The target was the flagellar secretion chaperone FliS from Gammaproteobacteria.

Target sequence: MSTSVIVNTHTETTTHHNPETITPYQVITLLLDGALERIDQAINHLSDGDIDEAAILVQKAVGIVGGLRESLNLSEGGEIADNLDALYEYIMSRLESISDDEPLIILAEVKNLLQEVYNGWDGISTSIK

Starting minibinder sequence: MSKAELLKLVLQLALVINPEPLASFLKDFLEDDDDDDDDDEEEDIDKLVDDFKKEFKEWKELADKIDSSADSEEELEEALEKFLKQ

Co-folded model of the target and the binder:
């Protein structure tokens, strides 16, 4: 059954692997959603005082953003690739300085930035369907 | 926005992404959620990654071809529909 949505966990009776196609934009939004979820979990752990668990989740989010950054085609992608590269670098720098000051403010800023990137790619993905 | 303008934007964005590093990271991401190295599961992930690389390469080749030679909205729409039907 190729019609099951992989990211929709509420369809619990069957998880279907769609071998037909996955677009590059869907891969990007999947990874961005993974980073956003880890940031949300880090915020929850900070609220509970679980600083060590929050730090682990922040580092996982840094890894995902780093992977997205490494996937940019800076030689052919023009200003869009350059702008995304700068944005991802800013996000990674903010997350890596999180222990210096006000971690919840930093996480909220990063969440908003990543959500905007997600919305841009997701809008493209839904527009070509 | 016209369908041709949307299609051109989509193809320009395909040039923003390198499929090889993205595919490699996608594999690591999927395996991190499941650290079981069962042969059957690992082969499924490897095939998904390979299919993604082939799909993206076709997207990039389409973008390059249209960028160098596209002069009508009909050609753009036909190329995209053919690509999506593969």
């Amino acid at each position: 059954m190729s019609t099951s949505v992989i990211v929709n966990t509420h369809t619990e009776t069957t998880t279907h692997h769609n071998p037909e196609t996955i677009t590059p934009y869907q891969v990007i939004t999947l990874l961005l959603d993974g980073a956003l979820e880890r940031i949300d979990q880090a915020i929850n752990h900070l609220s509970d005082g679980d600083i060590d668990e929050a730090a682990i989740l922040v580092q996982k989010a840094v890894g995902i953003v780093g992977g997205l950054r490494e996937s940019l085609n800076l030689s052919e992608g023009g200003e869009i690739a350059d702008n995304l590269d700068a944005l991802y670098e800013y996000i990674m720098s903010r997350l890596e300085s999180i222990s210096d000051d006000e971690p919840l403010i930093i996480l909220a800023e990063v969440k908003n930035l990543l959500q905007e990137v997600y919305n841009g790619w997701d809008g493209i993905s839904t527009s070509i369907k | 926005m016209s369908k041709a303008e949307l299609l051109k934007l989509v193809l320009q964005l395909a040039l923003v992404i390198n499929p090889e590093p993205l595919a490699s990271f996608l594999k690591d991401f999927l395996e991190d959620d499941d650290d079981d190295d069962d042969d059957d599961e690992e082969e499924d992930i490897d095939k998904l990654v390979d299919d993604f690389k082939k799909e993206f390469k076709e997207w990039k080749e389409l973008a390059d071809k249209i960028d160098s030679s596209a002069d009508s909205e009909e050609e753009l729409e036909e190329a995209l529909e053919k690509f999506l039907k593969q």

All structures and effects on binding described here were computed by a prediction model, not measured.

Trial 1 made four replacements in the starting design: V10I and L15K in helix 1, L22E in helix 2 and D44T in helix 3. The model could not place the starting design reliably on FliS, so the old residues had no known contacts. The variant ranked lower and was dropped. Its placement was also uncertain, leaving no contacts to explain the result.

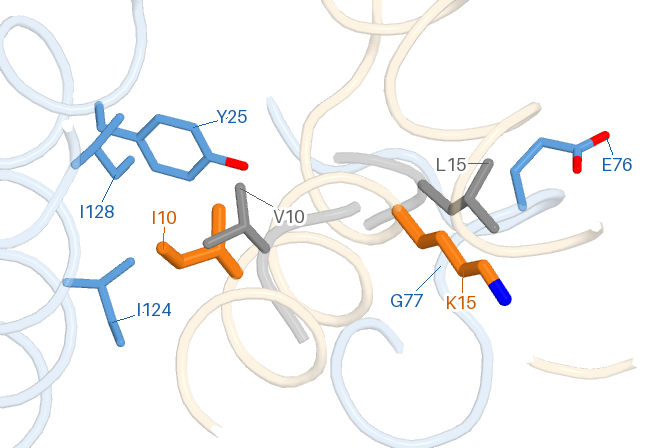
V10I and L15K are shown with target Tyr25, Glu76, Gly77, Ile124 and Ile128, with old side chains in gray, new ones in orange and target residues in blue. These views use one predicted model apiece and draw its polar contacts as dashes; the description keeps to bonds found in a majority of the models.

Trial 2 applied V16L in helix 1 and F25A in helix 2 to the starting design, again with no known contacts for the old residues. Predicted binding was improved, and this became the best design so far. The binder now had a defined position. Its Leu16 packed against target Leu72, Ile80, Ala81 and Trp121 and formed a main-chain hydrogen bond with Asn73, while its Ala25 lay against target Gly67. Leucine probably filled the hydrophobic pocket better than valine, and alanine may have let helix 2 approach closely, but the two effects were not separated.

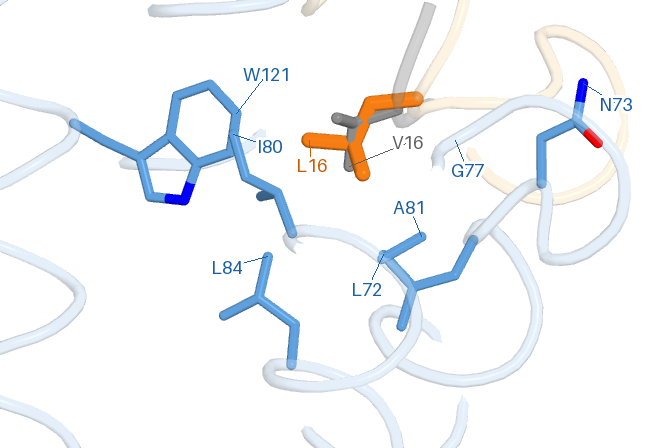
V16L is shown with target Leu72, Asn73, Ile80, Ala81 and Trp121.

Trial 3 tested L13S in helix 1, where the leucine touched target Pro24, Tyr25 and Trp121. Predicted affinity was lower, and Leu13 stayed. Serine reached only Trp121, although binder Leu6 and Trp59 picked up contacts with target Ser127 and Tyr25, respectively. A small polar side chain was probably a poor cover for this patch of rings.

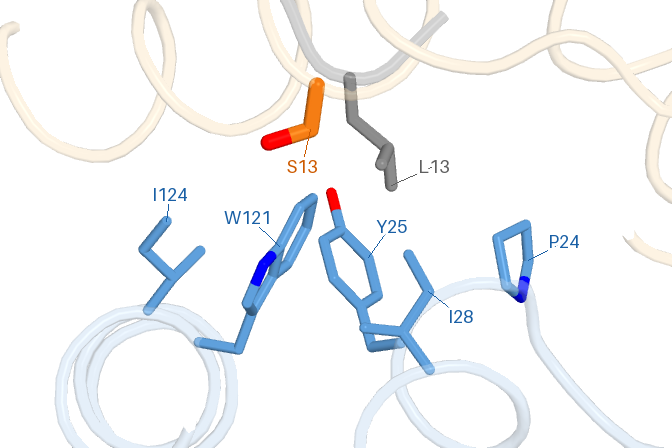
L13S is shown with target Pro24, Tyr25 and Trp121.

Trial 4 combined E55D and F56I in helix 3. Binder Glu55 had rested on target Thr21, and Phe56 on target Pro24. The pair was computed to be unfavorable and was not kept. Asp55 only grazed target Thr21 and Ile22, Ile56 made little contact with Pro24, and several contacts elsewhere were rearranged. Both new side chains were shorter and may have struggled to reach the target.

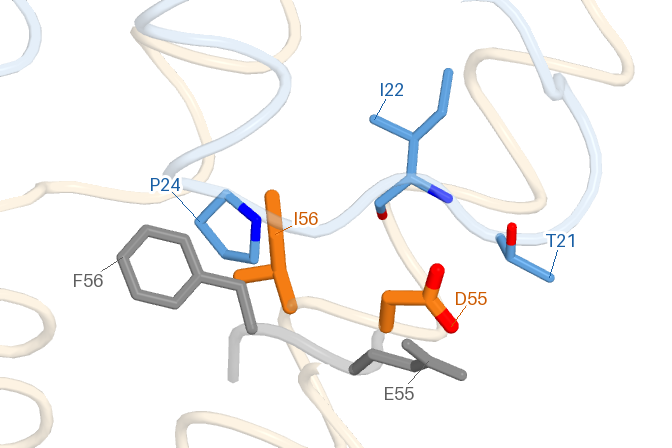
E55D and F56I are shown with target Thr21, Ile22 and Pro24.

Trial 5 paired L22M in helix 2 with D51S in helix 3. Binder Leu22 had packed against target Val27, Ile28 and Ser71, while Asp51 had only brushed target Thr21. Predicted binding was stronger, and both replacements were carried forward. Met22 kept the same partners as leucine. Ser51 settled against Thr21 and hydrogen-bonded to the backbone of target Ile22. The binder also shifted, with its Leu48 gaining a contact to target Thr21 and its Asn18 a hydrogen bond to the backbone of target Leu72. A small, uncharged hydroxyl group plausibly suited the target loop better than a carboxylate, though methionine may have contributed too.

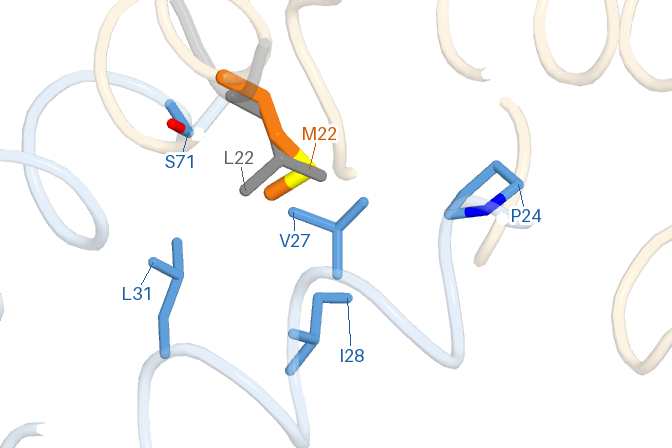
L22M is shown with target Val27, Ile28 and Ser71.

Trial 6 introduced N18R, P21A, A25L and L84A. Binder Asn18, in the loop after helix 1, had hydrogen-bonded to target Ser71, Leu72 and Asn73. In helix 2, Pro21 had touched target Glu70 and Ser71, and Ala25 target Gly67. Leu84 in helix 4 had packed against target Tyr25, Ile124 and Ile128.

This variant ranked lower and was set aside. Arg18 kept the main-chain bond to Ser71 and gained one to the Glu70 backbone, but lost the bonds to Leu72 and Asn73. Ala21 touched only Ser71, Leu25 additionally reached target Leu31 and Leu68, and Ala84 had no lasting contact. The binder moved as well. Lost hydrogen bonds, lost packing or crowding at its position 25 could each have been responsible.

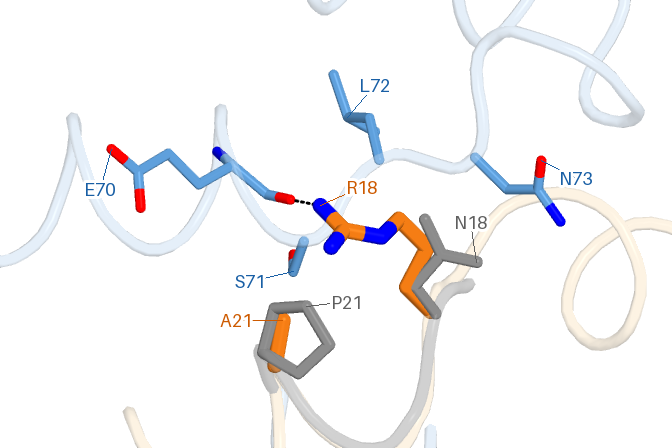
N18R and P21A are shown with target Glu70, Ser71, Leu72 and Asn73.

Trial 7 combined A25L with S51Y. Binder Ala25 sat against target Gly67, and Ser51 touched target Thr21 and bonded to the Ile22 backbone. Predicted binding was greatly reduced, so neither was kept. The model could no longer place the binder with confidence. Both replacements added bulk where a small residue had sat close to the target, which suggested crowding at one or both sites.

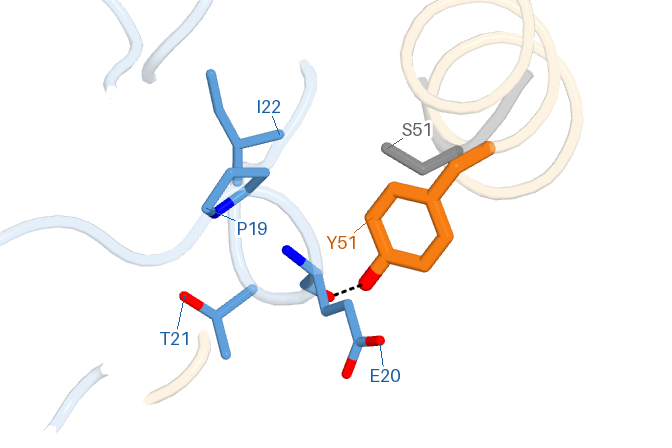
S51Y is shown with target Pro19, Glu20, Thr21 and Ile22.

Trial 8 made the single replacement F29Y in helix 2. The phenylalanine lay against target Leu30, Leu31, Gly34, Arg38 and Ile64. Predicted binding was essentially unchanged, and the best design so far kept Phe29. Tyrosine retained those partners except Arg38, and some helix 4 packing was lost. The ring apparently did the work at this site, with no evident benefit from the hydroxyl group.

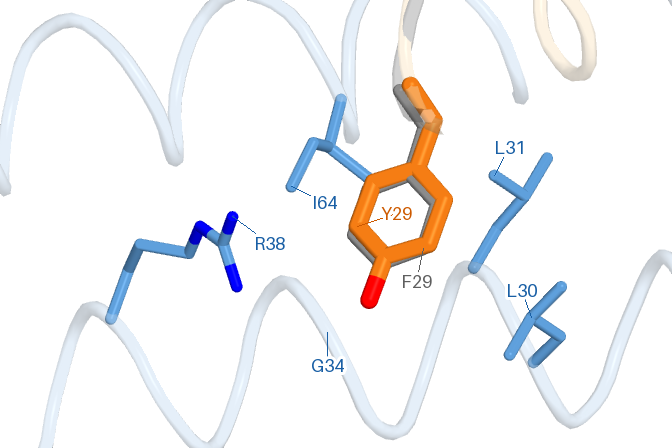
F29Y is shown with target Leu30, Leu31, Gly34, Arg38 and Ile64.

Trial 9 tested S51F together with F83Y in helix 4. Binder Ser51 had contacted target Thr21 and the Ile22 backbone, while Phe83 had packed against target Tyr25 and made a backbone hydrogen bond to Thr23. The variant ranked far lower and was discarded. Phe51 only skimmed target Glu20 and Ile22, Tyr83 had no persistent contact, and binder Asn18 lost its bond to target Leu72. As in trial 7, a ring may have been too large for binder position 51, but neither trial changed that position alone.

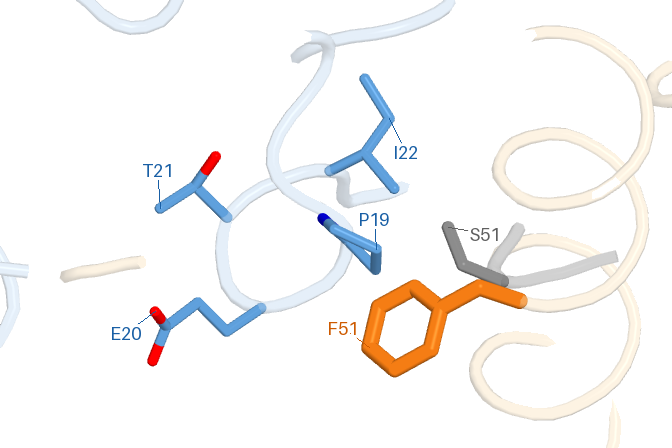
S51F is shown with target Glu20, Thr21 and Ile22.

Trial 10 made L26M in helix 2 and E41L in helix 3. Binder Leu26 touched target Val27, and Glu41 had no regular partner on the target. Predicted affinity was much lower, and the pair was dropped. Met26 reached target Ile22 as well as Val27, while Leu41 stayed out of contact. Elsewhere, binder Leu16, Met22 and Ser51 lost their packing against target Trp121, Ser71 and Thr21, respectively. The methionine may have disturbed how the helices sat, though an effect of Leu41 could not be excluded.

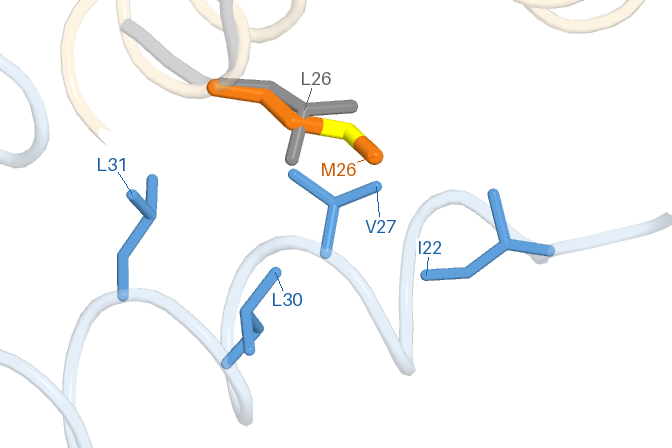
L26M is shown with target Ile22, Val27, Leu30 and Leu31.

Trial 11 tested A25I alone, at the binder alanine facing target Gly67. The replacement was computed to be unfavorable, and Ala25 stayed. Isoleucine touched target Leu31 in addition to Gly67, so the extra contact did not translate into a better design. Glycine leaves the target's helix backbone exposed, and a small partner probably allowed the closest approach. That reading also fitted the lower ranking of the designs with phenylalanine or leucine here.

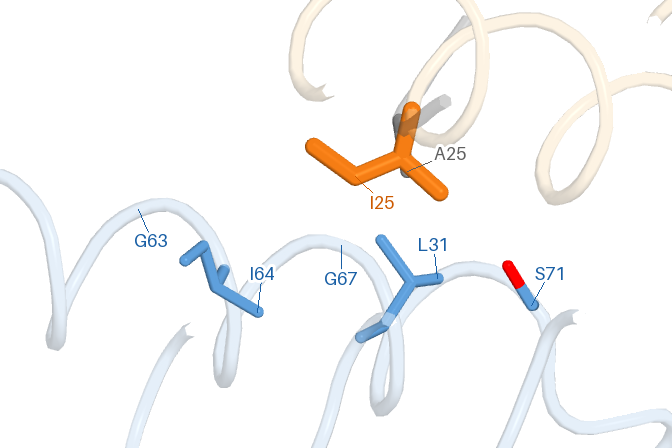
A25I is shown with target Leu31, Ile64, Gly67 and Ser71.

Trial 12 combined L13A, L16Y, D44T and F52L. Binder Leu13 touched target Trp121, and Leu16 occupied the pocket formed by target Leu72, Ile80, Ala81 and Trp121. In helix 3, Asp44 had no stable contact and Phe52 packed against target Pro24 and Val27. Predicted binding was far weaker, and none of the four was retained. No reliable binding position remained. Tyrosine may have overfilled the pocket while Ala13 and Leu52 gave up hydrophobic surface, but these effects could not be told apart.

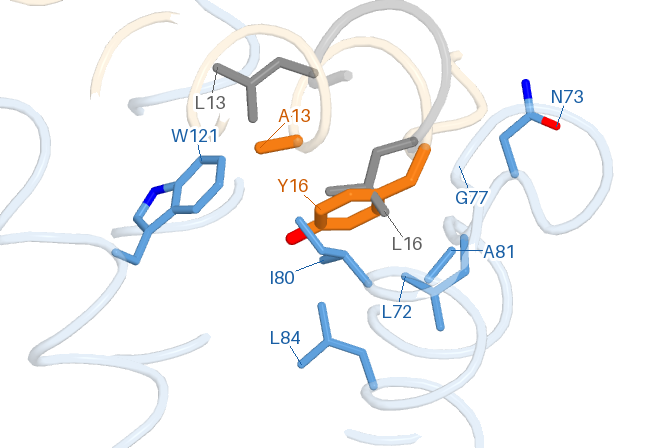
L16Y and L13A are shown with target Leu72, Ile80, Ala81 and Trp121.

Trial 13 made N18Y, replacing the binder loop asparagine that hydrogen-bonded to target Ser71, Leu72 and Asn73. The design ranked much lower, so Asn18 remained. Tyrosine kept bonds to Ser71 and Asn73 and added one to target Ser75, but merely packed against Leu72 without bonding to its backbone. Arginine had lost the same bond in trial 6. The compact amide of asparagine therefore seemed to match this target loop better than either larger side chain.

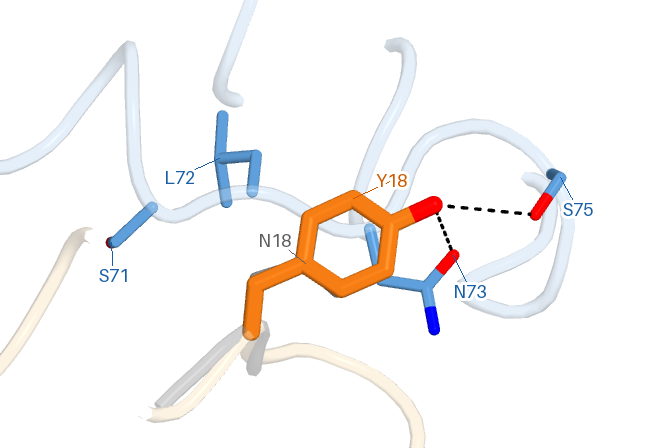
N18Y is shown with target Ser71, Leu72, Asn73 and Ser75.

Trial 14 paired L15H with M22N. Binder Leu15 had touched target Glu76 and made a backbone hydrogen bond to Asn73, and Met22 had packed against target Val27, Ile28 and Ser71. Predicted binding was sharply reduced, and the variant was rejected. Its position on the target became uncertain. Placing a polar amide against valine and isoleucine was a plausible cause, although the histidine may have played a part.

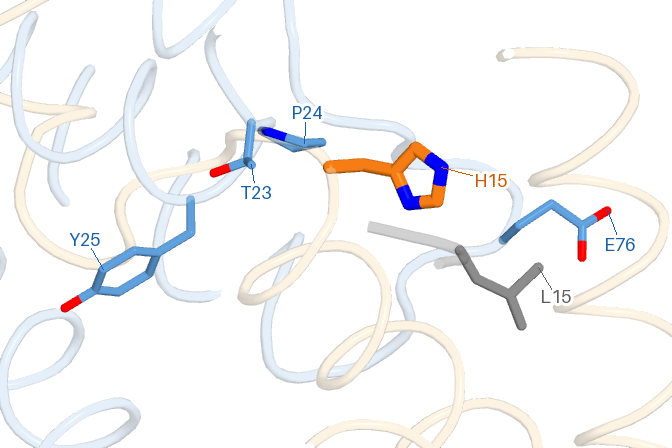
L15H is shown with target Thr23, Pro24, Tyr25 and Glu76, with the variant laid onto the earlier design's pose.

Trial 15 introduced L26T and L48F. Binder Leu26 contacted target Val27, while Leu48 in helix 3 lay against target Thr21 and Ile22. The combination was computed to be strongly unfavorable and was not adopted. Again the model found no dependable placement. Threonine offered less hydrophobic surface than leucine, and phenylalanine may have crowded the target loop; either could have mattered.

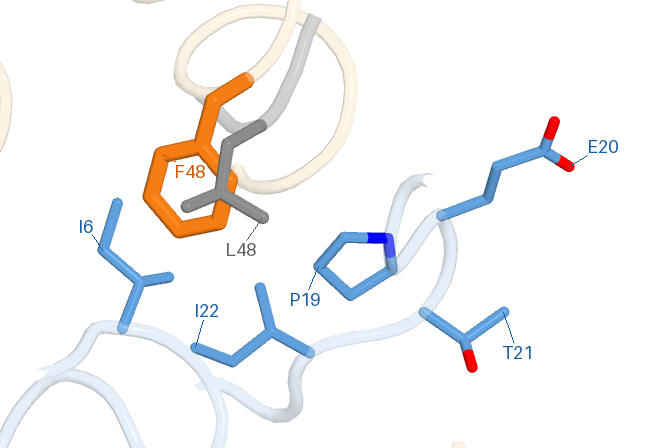
L48F is shown with target Pro19, Glu20, Thr21 and Ile22.

Trial 16 tested L26I alone, at the binder leucine touching target Val27. Predicted affinity was far lower, and Leu26 was kept. Isoleucine still touched Val27, so the contacts did not explain the drop. Since the methionine and threonine variants had also fared badly, the site may have depended on leucine's exact shape, perhaps for packing within the binder itself.

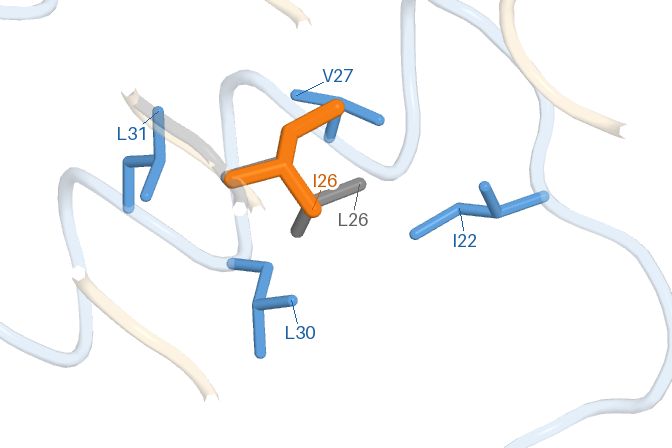
L26I is shown with target Ile22, Val27, Leu30 and Leu31.

Trial 17 combined L13R and D44L. Binder Leu13 packed against target Trp121, and Asp44 made no consistent contact. Predicted binding was much weaker, and both were dropped. Arg13 touched target Trp121 and Ile124 and hydrogen-bonded to the Gly120 backbone, while Leu44 found no partner. The binder shifted, and its Leu84 lost contact with target Tyr25. A long, charged side chain may have fitted this nonpolar patch poorly, consistent with leucine outranking serine and alanine there, though Leu44 was not tested separately.

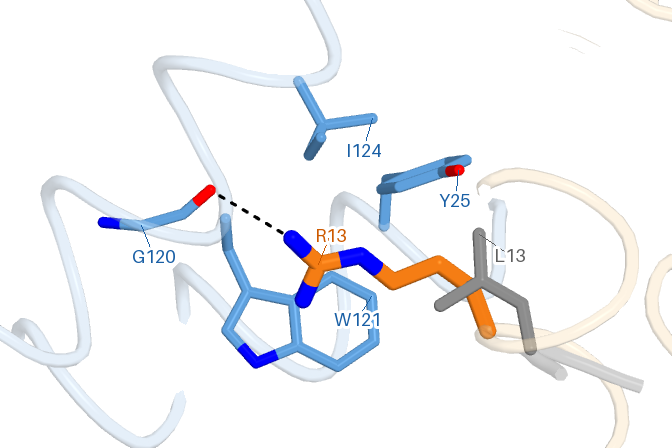
L13R is shown with target Tyr25, Gly120, Trp121 and Ile124.

Trial 18 made L15K in helix 1, where the leucine touched target Glu76 and made a backbone hydrogen bond to Asn73. The variant ranked higher and became the best design so far. Lys15 instead formed a main-chain hydrogen bond with target Gly77. The binder shifted so that its Leu9 and Leu13 met target Tyr25 and its Trp59 met target Thr23, while its Leu80 and Leu84 lost contacts with target Ile128 and Tyr25, respectively. A positive charge near Glu76 may have helped, although no salt bridge from the lysine appeared. The same replacement had been part of the lower-ranking set in trial 1, which showed how little a group's outcome could say about one member.

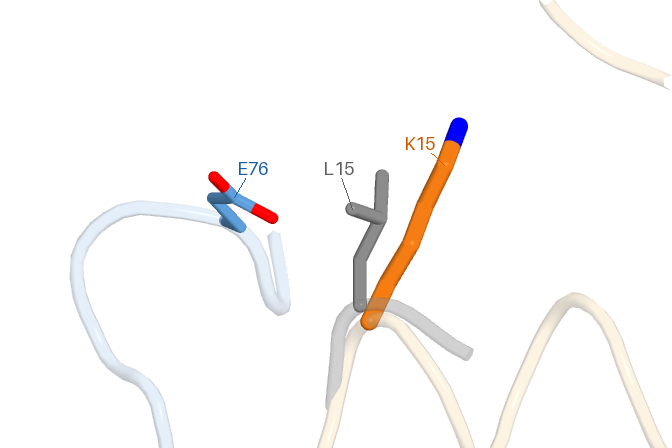
L15K is shown with target Glu76.

Trial 19 made Q12M in helix 1, D33E in helix 2, and D44E and K60R in helix 3. Binder Gln12 had only grazed target Ile124, and Asp44 had no steady partner. Asp33 had formed a salt bridge with target Arg38, and Lys60 one with target Glu76.

Predicted binding was improved, and all four replacements were kept. Met12 packed against target Ile80 and Trp121. Glu33 and Arg60 preserved the salt bridges, although Glu33 came close to the like charge of target Glu37, and Glu44 remained out of contact. Binder Glu55 also gained packing against target Pro24. Extra hydrophobic contact beside the pocket holding binder Leu16 was a plausible reason, but no replacement was isolated.

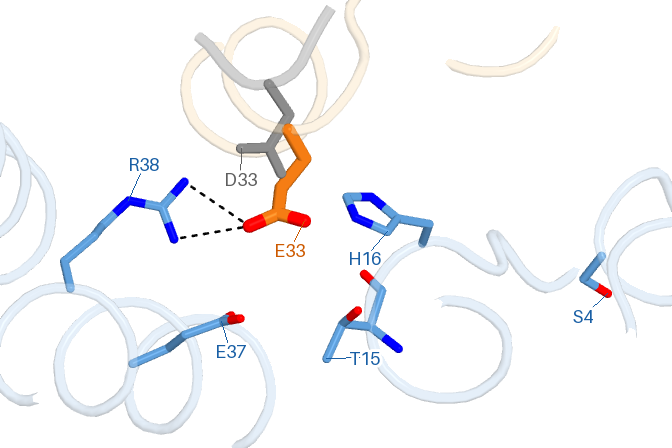
D33E is shown with target Glu37 and Arg38.

The design from trial 19 was the best overall. It carried Q12M, L15K, V16L, L22M, F25A, D33E, D44E, D51S and K60R, ranked far above the starting design, and had a confidently predicted interface.

Final sequence: MSKAELLKLVLMLAKLINPEPMASALKDFLEDEDDDDDDDEEEEIDKLVDSFKKEFKEWRELADKIDSSADSEEELEEALEKFLKQ

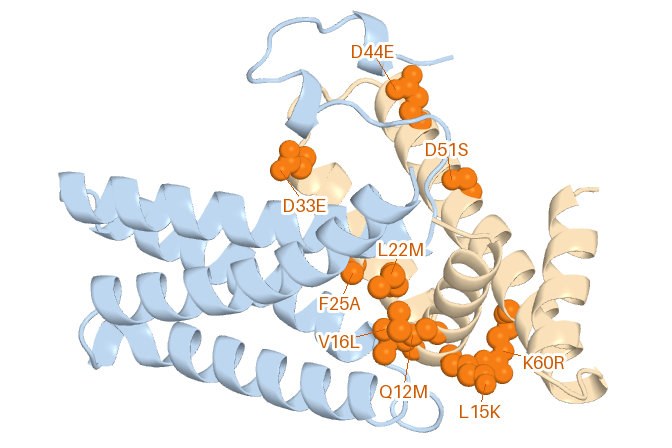
The whole final complex is shown with the target in pale blue, the binder in pale orange and the side chains that differ from the start as orange spheres.

Taken together, the predictions favored hydrophobic side chains on binder helix 1: Leu16 in the pocket of target Leu72, Ile80, Ala81 and Trp121, Met12 beside it, and Leu13 against target Tyr25 and Trp121. They also favored Lys15 near target Glu76 and Gly77, and the compact Asn18 for bonding to the backbone of target Ser71 and Leu72.

On binder helix 2, the preferred pattern was a hydrophobic residue at position 22 against target Val27 and Ile28, alanine at 25 facing target Gly67, and leucine specifically at 26. Either phenylalanine or tyrosine served at 29, against target Leu30, Leu31 and Ile64. On helix 3, the best design placed Leu48 and the small Ser51 against the target loop at Thr21 and Ile22, and Phe52, Phe56 and Trp59 around target Pro24. Binder Asp32 and Glu33 paired with target Arg38, and binder Arg60 with target Glu76.

The predictions argued most directly against serine at binder position 13, tyrosine at 18, and isoleucine at 25 or 26, each of which was tested alone. Combined replacements also suggested avoiding rings at binder positions 16, 48 and 51, polar residues at 22, and shorter side chains at 55 and 56.